How does a nanobody grip a surface that is mostly water-shy side chains, with charges scattered along its rim? This site on ribosome-binding factor A from Zavarzinella posed that problem. Its strands and neighboring helix offered leucines, valines and alanines to bury, but covering the nearby arginines and glutamates could cost them their water.

The target sequence: MSRRHSFRRSAPRTPPSDSSRFGPPKQPADRKTLQLCAQVKDALVWAHGSVTKDERLATCTVEAVEPLPGGNRLLVRIGVPPDVSATDVAAALAAAGPTLRLEVAQAITRRKAPELVYLPVPGR

The starting nanobody (VHH): EVQLVESGGGLVQAGGSLRLSCVASGIDLKDYILAWYRQPPGNERDWVATIYDETTLYADSVKGRFTVSRDNAKNTLYLQMNSLEPEDTATYYCWDPERNIWGQGTLVTVSS

None of these binders was made or tested, so all structures and outcomes are predictions. A script chose the mutations, applying each set to the best binder so far, called the reference. Residues are numbered sequentially along each chain, not by an antibody scheme.

## Candidate 1: CDR3

P97A, E98D and N100Y together strengthened the modelled interaction and formed the new reference. Asn100 had lacked a steady partner, whereas Tyr100 lay against Ala90 and Ala94 on the target helix, plausibly burying more nonpolar surface. Asp98 kept the salt bridge to target Arg73, though it sat near the like-charged Glu115. Both shortened side chains, at 97 and 98, eased off target Val117.

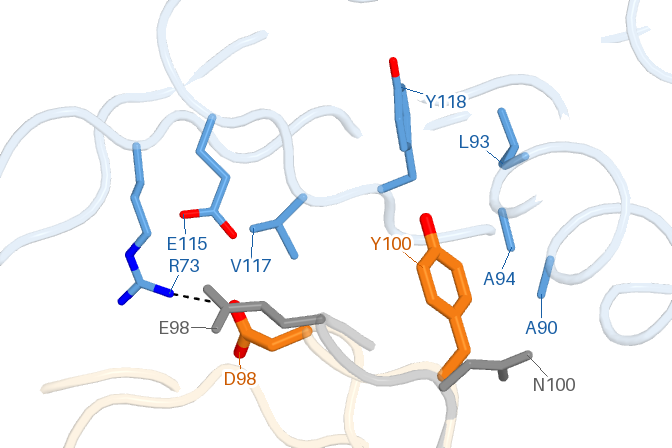
E98D and N100Y, with old side chains gray, new ones orange, and target residues including Arg73, Ala90 and Ala94 blue. Throughout, dashed lines are the polar contacts of just the one model drawn; the description keeps to bonds found in a majority of the models.

## Candidate 2: CDR1 and CDR2

D31N, Y52M and L57T were predicted to be harmless but no improvement, so the reference stayed. Met52 kept target Leu68 but lost tyrosine's hydrogen bond to Glu66 and its contacts with Pro69 and Leu75. Position 31 lost its backbone hydrogen bond to target Arg73. Thr57 reached target Phe22, perhaps compensating.

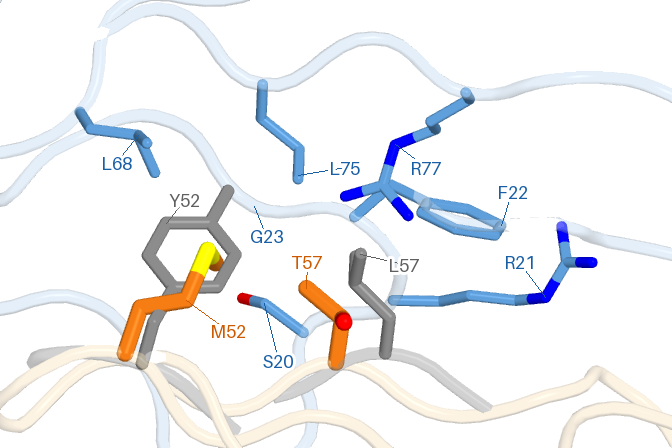
Y52M and L57T near target Phe22, Leu68 and Leu75.

## Candidate 3: CDR1

With D28T and I33F, the binder was predicted to bind more tightly, and both mutations were kept. Ile33 had touched target Leu68 and Val117; the broader phenyl ring also reached Leu75 and Leu119. Position 28 had no steady contact either way, so fuller coverage of this hydrophobic patch seemed the likelier cause.

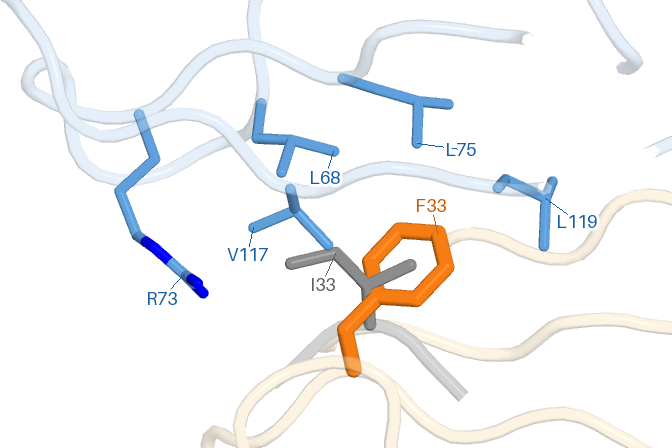
I33F among target Leu68, Leu75, Val117 and Leu119.

## Candidate 4: Two valines

L57V with Y100V underperformed badly in silico, yielding no reliable binding pose. Leu57 had only grazed target Leu75, while Tyr100 had rested on the target's Leu93 and Ala94. Valine may have been too short to reach that helix.

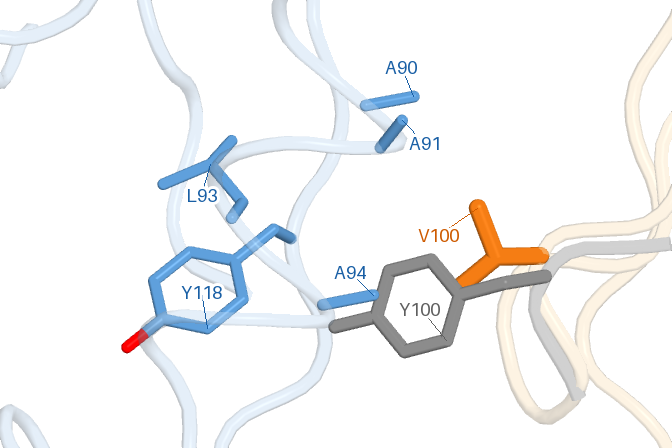
Y100V beside target Ala90, Leu93 and Ala94.

## Candidate 5: An amide and an amine

L57N and Y100K were predicted to be very harmful. The binder again could not be placed with confidence. Lysine would have brought a charge to the target's nonpolar Leu93 and Ala94, a plausible penalty, though Asn57 could not be cleared of blame.

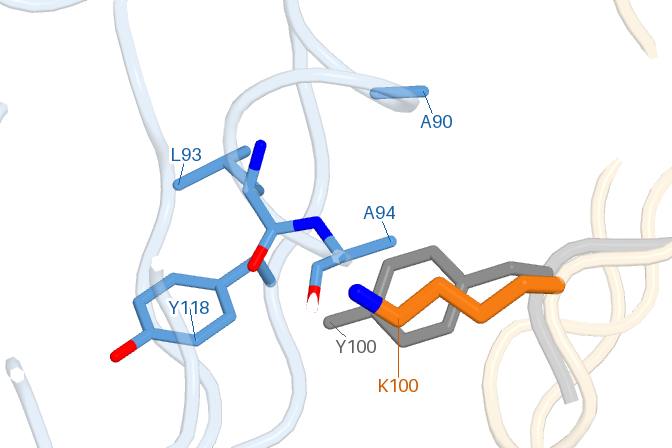
Y100K laid onto the reference pose, near target Leu93 and Ala94.

## Candidate 6: Larger aromatics

The modelled interaction became much weaker with F33W and T55Y, and no dependable complex emerged. Phe33 had already nestled among the target's leucines and Val117, so tryptophan may have been too bulky. Thr55 had merely brushed target Pro69, but a ring there could also have interfered.

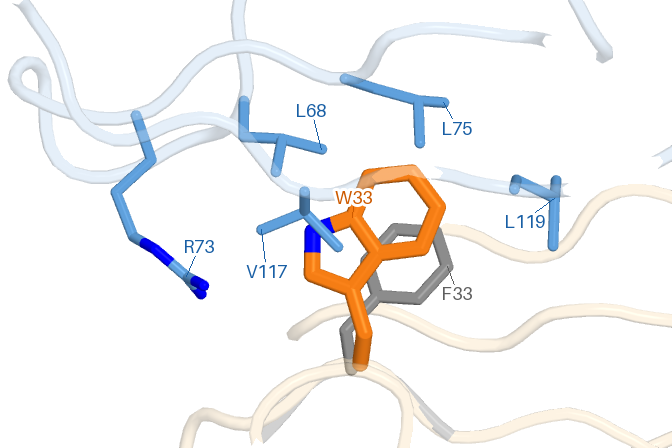
F33W laid onto the reference pose, among target Leu68, Leu75, Val117 and Leu119.

## Candidate 7: Positions 31 and 33

A binder carrying D31N and F33Y was predicted to bind far more weakly. Its placement was uncertain. Because D31N had been tolerated in candidate 2, suspicion fell on Tyr33, whose hydroxyl might have been buried in the hydrophobic patch without a hydrogen-bond partner.

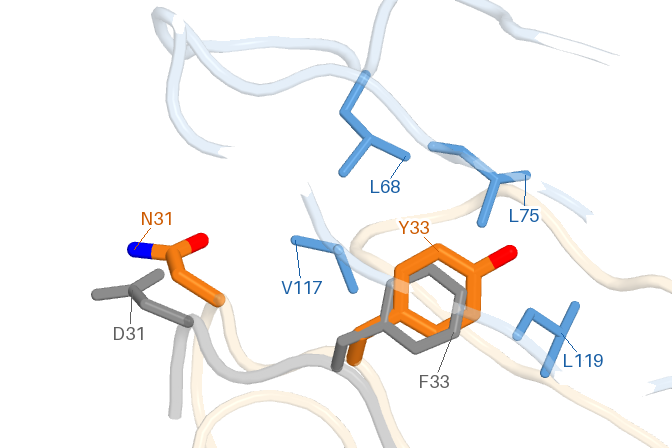
F33Y and D31N with target Leu68, Leu75, Val117 and Leu119.

## Candidate 8: Positions 28 and 98

T28N and D98E greatly underperformed the reference in silico. Asn28 made no steady contact, and Glu98 preserved the salt bridge to target Arg73 while approaching Glu115. Binder Arg45 lost its hydrogen bond to target Thr87. Charge repulsion may have contributed, but Asp98 had tolerated the same neighbor in candidate 1, so the contacts explained little.

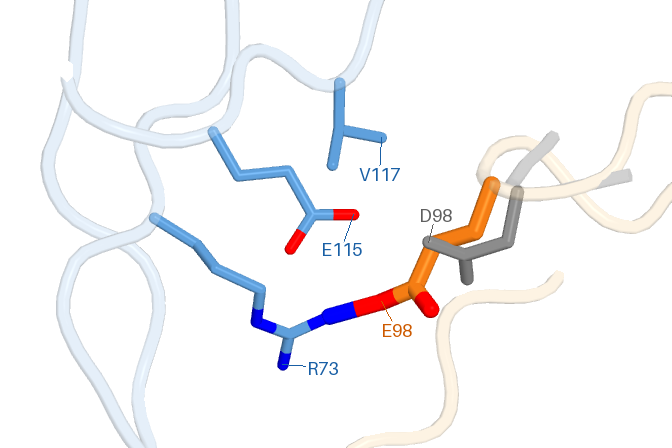
D98E with target Arg73, Glu115 and Val117.

## Candidate 9: Smaller side chains

Together, D31G, Y52I and D98S made the modelled interaction much weaker. Ile52 kept target Leu68 and exchanged Pro69 for Leu75. Neutral Ser98 gave up the salt bridge to target Arg73; binder Asp53 took over that pairing, apparently without making up for the changes.

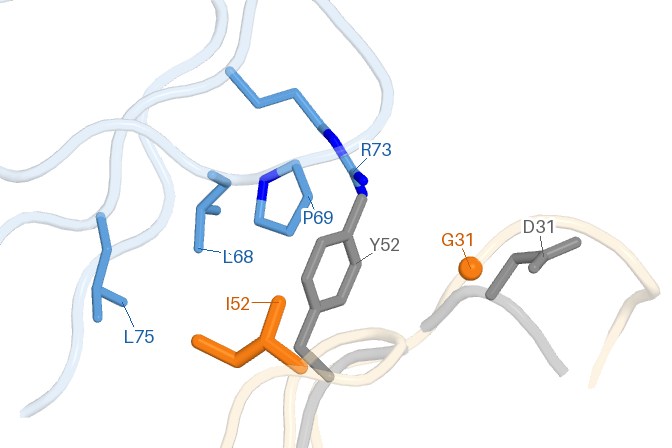
Y52I and D31G near target Leu68, Pro69, Arg73 and Leu75.

## Candidate 10: Neighbors in CDR2

Y52F plus D53Y was predicted to be strongly harmful. Phe52 retained target Leu68 and Pro69 and added Arg73, while Tyr53 settled against that same proline. Binder Phe33 slipped off target Leu119, but these contacts did not account for so large a drop.

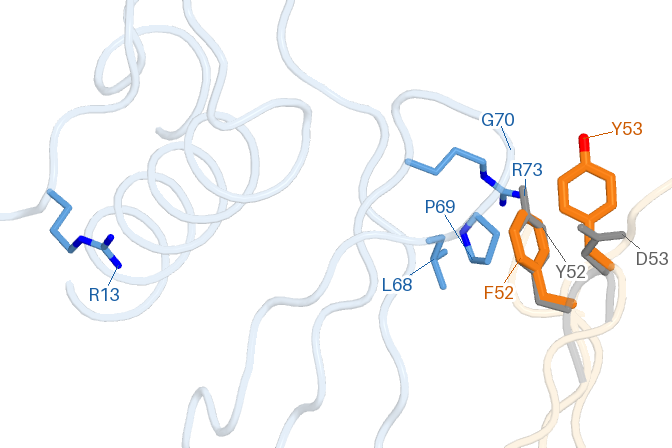
Y52F and D53Y beside target Leu68, Pro69 and Arg73.

## Candidate 11: Positions 35, 52 and 53

Predicted binding was far weaker after A35R, Y52I and D53S, with no trustworthy pose. Little Ala35 had sat just at the edge of target Leu119, where a long, charged arginine would probably fit poorly. Removing the Tyr52 ring from target Leu68 and Pro69 may have added to the damage.

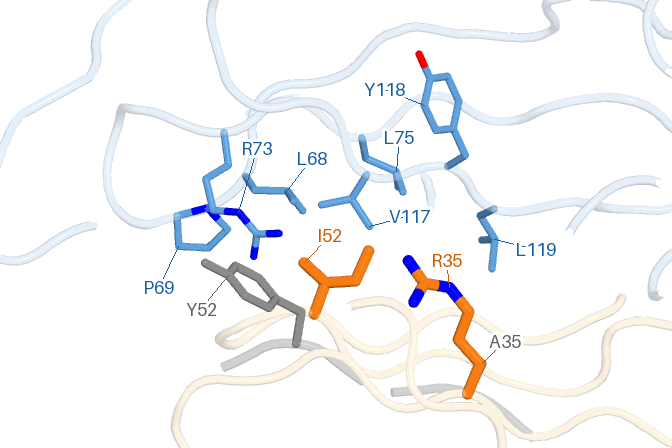
Y52I and A35R laid onto the reference pose, near target Leu68, Pro69 and Leu119.

## Candidate 12: Added bulk

Y52W and A97L underperformed by a wide margin in silico. Trp52 extended its reach to target Glu66 and Leu75, and Leu97 pressed against target Val117 and Leu119. Meanwhile binder Phe33 lost target Leu75, Val117 and Leu119, suggesting that the larger residues had crowded it off its patch.

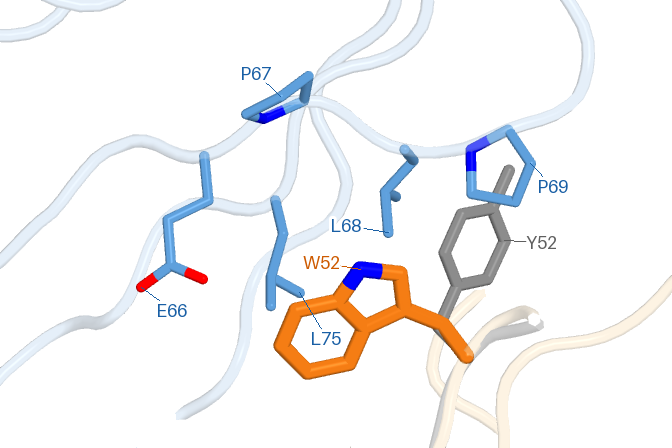
Y52W with the old binder laid onto the new pose, near target Glu66, Leu68, Pro69 and Leu75.

## Candidate 13: Positions 57, 98 and 100

L57A, D98Q and Y100F sharply weakened the modelled interaction. Phe100 still covered target Leu93 and Ala94, and Ala57 surrendered only a glancing contact. Gln98 hydrogen-bonded to target Arg73 and Glu115 but could not form a salt bridge, making the lost charge a reasonable suspect.

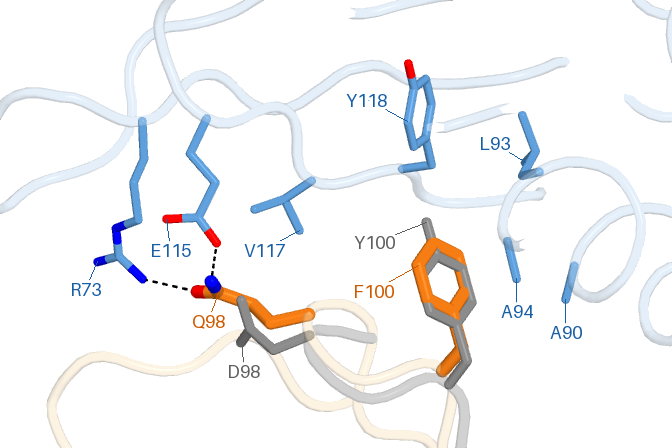
Y100F and D98Q with target Arg73, Leu93, Ala94 and Glu115.

## Candidate 14: Serine and glycine

Y32S and D53G outperformed the reference in silico and were carried forward. Neither new residue contacted the target steadily; previously, Tyr32 had not either, and Asp53 had only skimmed target Pro69. Binder Phe33 even lost target Leu119. The contacts left the gain unexplained, although glycine might have relaxed the CDR2 turn.

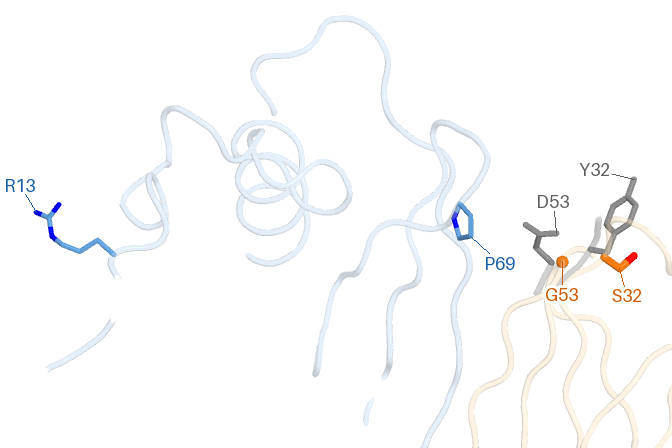
D53G and Y32S with target Arg13 and Pro69.

## Candidate 15: One change in each CDR

The combination of F33I, Y52F and Y100R was predicted to bind much more weakly. All three positions lost steady contact, letting go of target Leu68, Pro69, Val117, Leu93 and Ala94. Ile33 had served in earlier references, so an arginine facing the nonpolar helix, or the missing hydroxyl at 52, seemed more suspect.

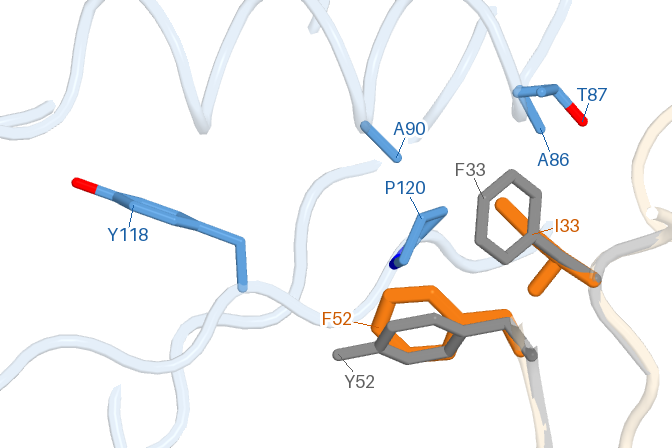
F33I and Y52F with the old binder laid onto the new pose, alongside target Ala86, Ala90, Tyr118 and Pro120.

## Candidate 16: Histidine and two isoleucines

F33H, T50I and L57I were predicted to do serious harm, leaving no credible pose. Histidine's polar ring probably suited target Leu68 and Val117 less well than phenylalanine had. Binder Thr50 and Leu57 had made only faint contacts, and the effects of replacing them could not be separated.

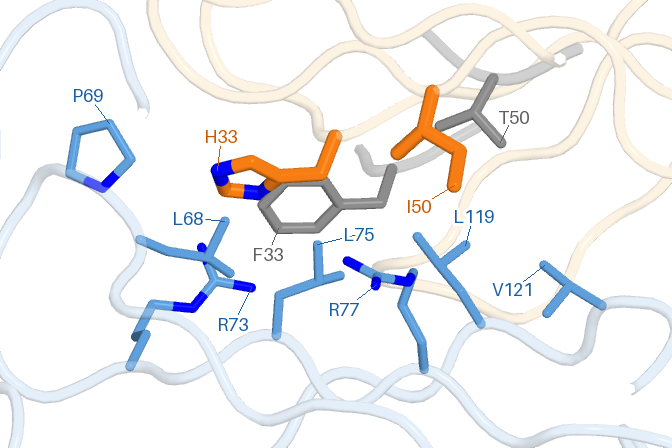
F33H and T50I near target Leu68, Leu75 and Leu119.

## Candidate 17: Positions 52, 57 and 98

With Y52F, L57F and D98E, the modelled interaction grew far weaker. Phe52 held target Leu68 and Pro69 and gained Arg73, Phe57 stayed peripheral, and Glu98 kept the salt bridge. The contacts offered no clear cause, though Y52F and D98E had each appeared in earlier poor performers.

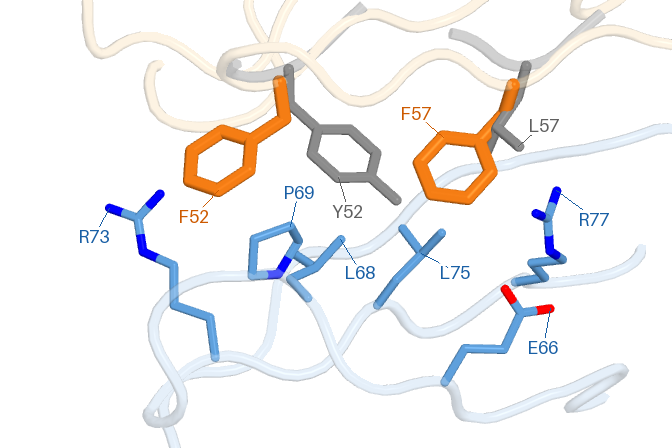
Y52F and L57F near target Glu66, Leu68, Pro69 and Arg77.

## Candidate 18: Positions 33 and 98

F33Y and D98N heavily underperformed in silico, and the complex could not be modelled reliably. Tyr33 added a hydroxyl where phenylalanine had met target Leu68 and Val117, while Asn98 removed the charge that had paired with target Arg73. Either could have been costly.

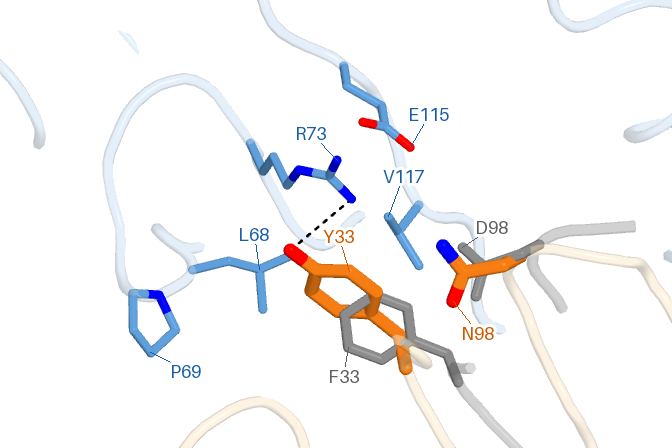
F33Y and D98N with target Leu68, Arg73 and Val117.

## Candidate 19: Three aromatics exchanged

F33V, W95Y and Y100M were predicted to be helpful, and this candidate became the reference. Val33 touched target Leu68, Leu75 and Val117, and flexible, nonpolar Met100 kept the hold on target Leu93 and Ala94. Tyr95 largely relinquished tryptophan's contacts with target Ala90 and Pro120. Elsewhere, binder Asp31, Trp47 and Thr50 regained target Arg73, Pro122 and Leu119, respectively, so the smaller side chains may have let the whole surface settle.

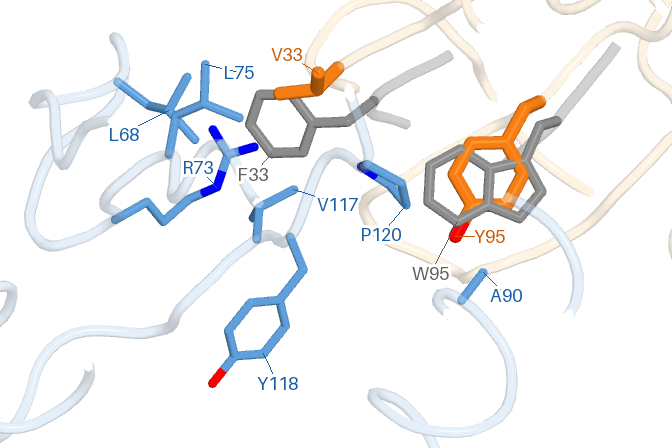
F33V and W95Y with target Leu68, Leu75, Ala90, Val117 and Pro120.

## What the target wanted

Candidate 19 was the best design overall, far outperforming the start in silico. It carried D28T, Y32S, I33V, D53G, W95Y, P97A, E98D and N100M.

Its sequence: EVQLVESGGGLVQAGGSLRLSCVASGITLKDSVLAWYRQPPGNERDWVATIYGETTLYADSVKGRFTVSRDNAKNTLYLQMNSLEPEDTATYYCYDADRMIWGQGTLVTVSS

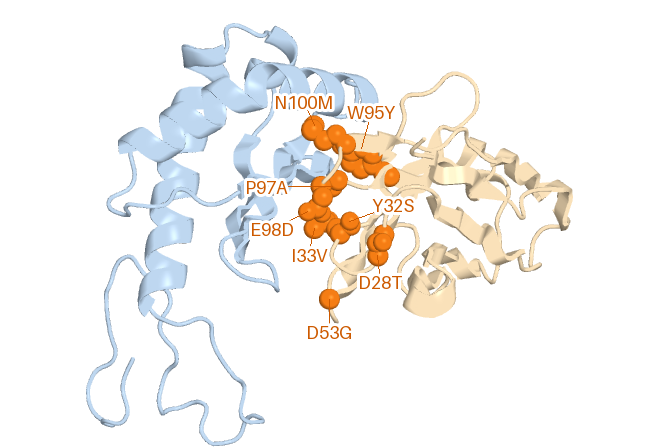
The final complex, with the target pale blue, the binder pale orange, and side chains that differ from the start as orange spheres.

Mutations always came in groups, so each preference is an inference. The predictions favored a nonpolar side chain at binder position 33, valine or phenylalanine, against target Leu68, Leu75 and Val117. At 100 they favored a long, uncharged one, methionine or tyrosine, against the helix at target Leu93 and Ala94.

At the rim, they favored Asp98 paired with target Arg73, and Tyr52, whose ring covered target Leu68, Pro69 and Leu75 while it hydrogen-bonded to Glu66. Methionine was the only replacement at 52 seen in a candidate that held level. The binder's framework carried much of the rest, with Tyr37, Glu44, Arg45 and Trp47 engaging target residues 84 to 87 and 120 to 122.

The predictions disfavored candidates with tryptophan or polar rings at 33, valine or positive charge at 100, arginine at 35, added bulk at both 52 and 97, or any replacement of Asp98. They favored well-fitted hydrophobic contacts bordered by matched polar partners over simply adding larger side chains.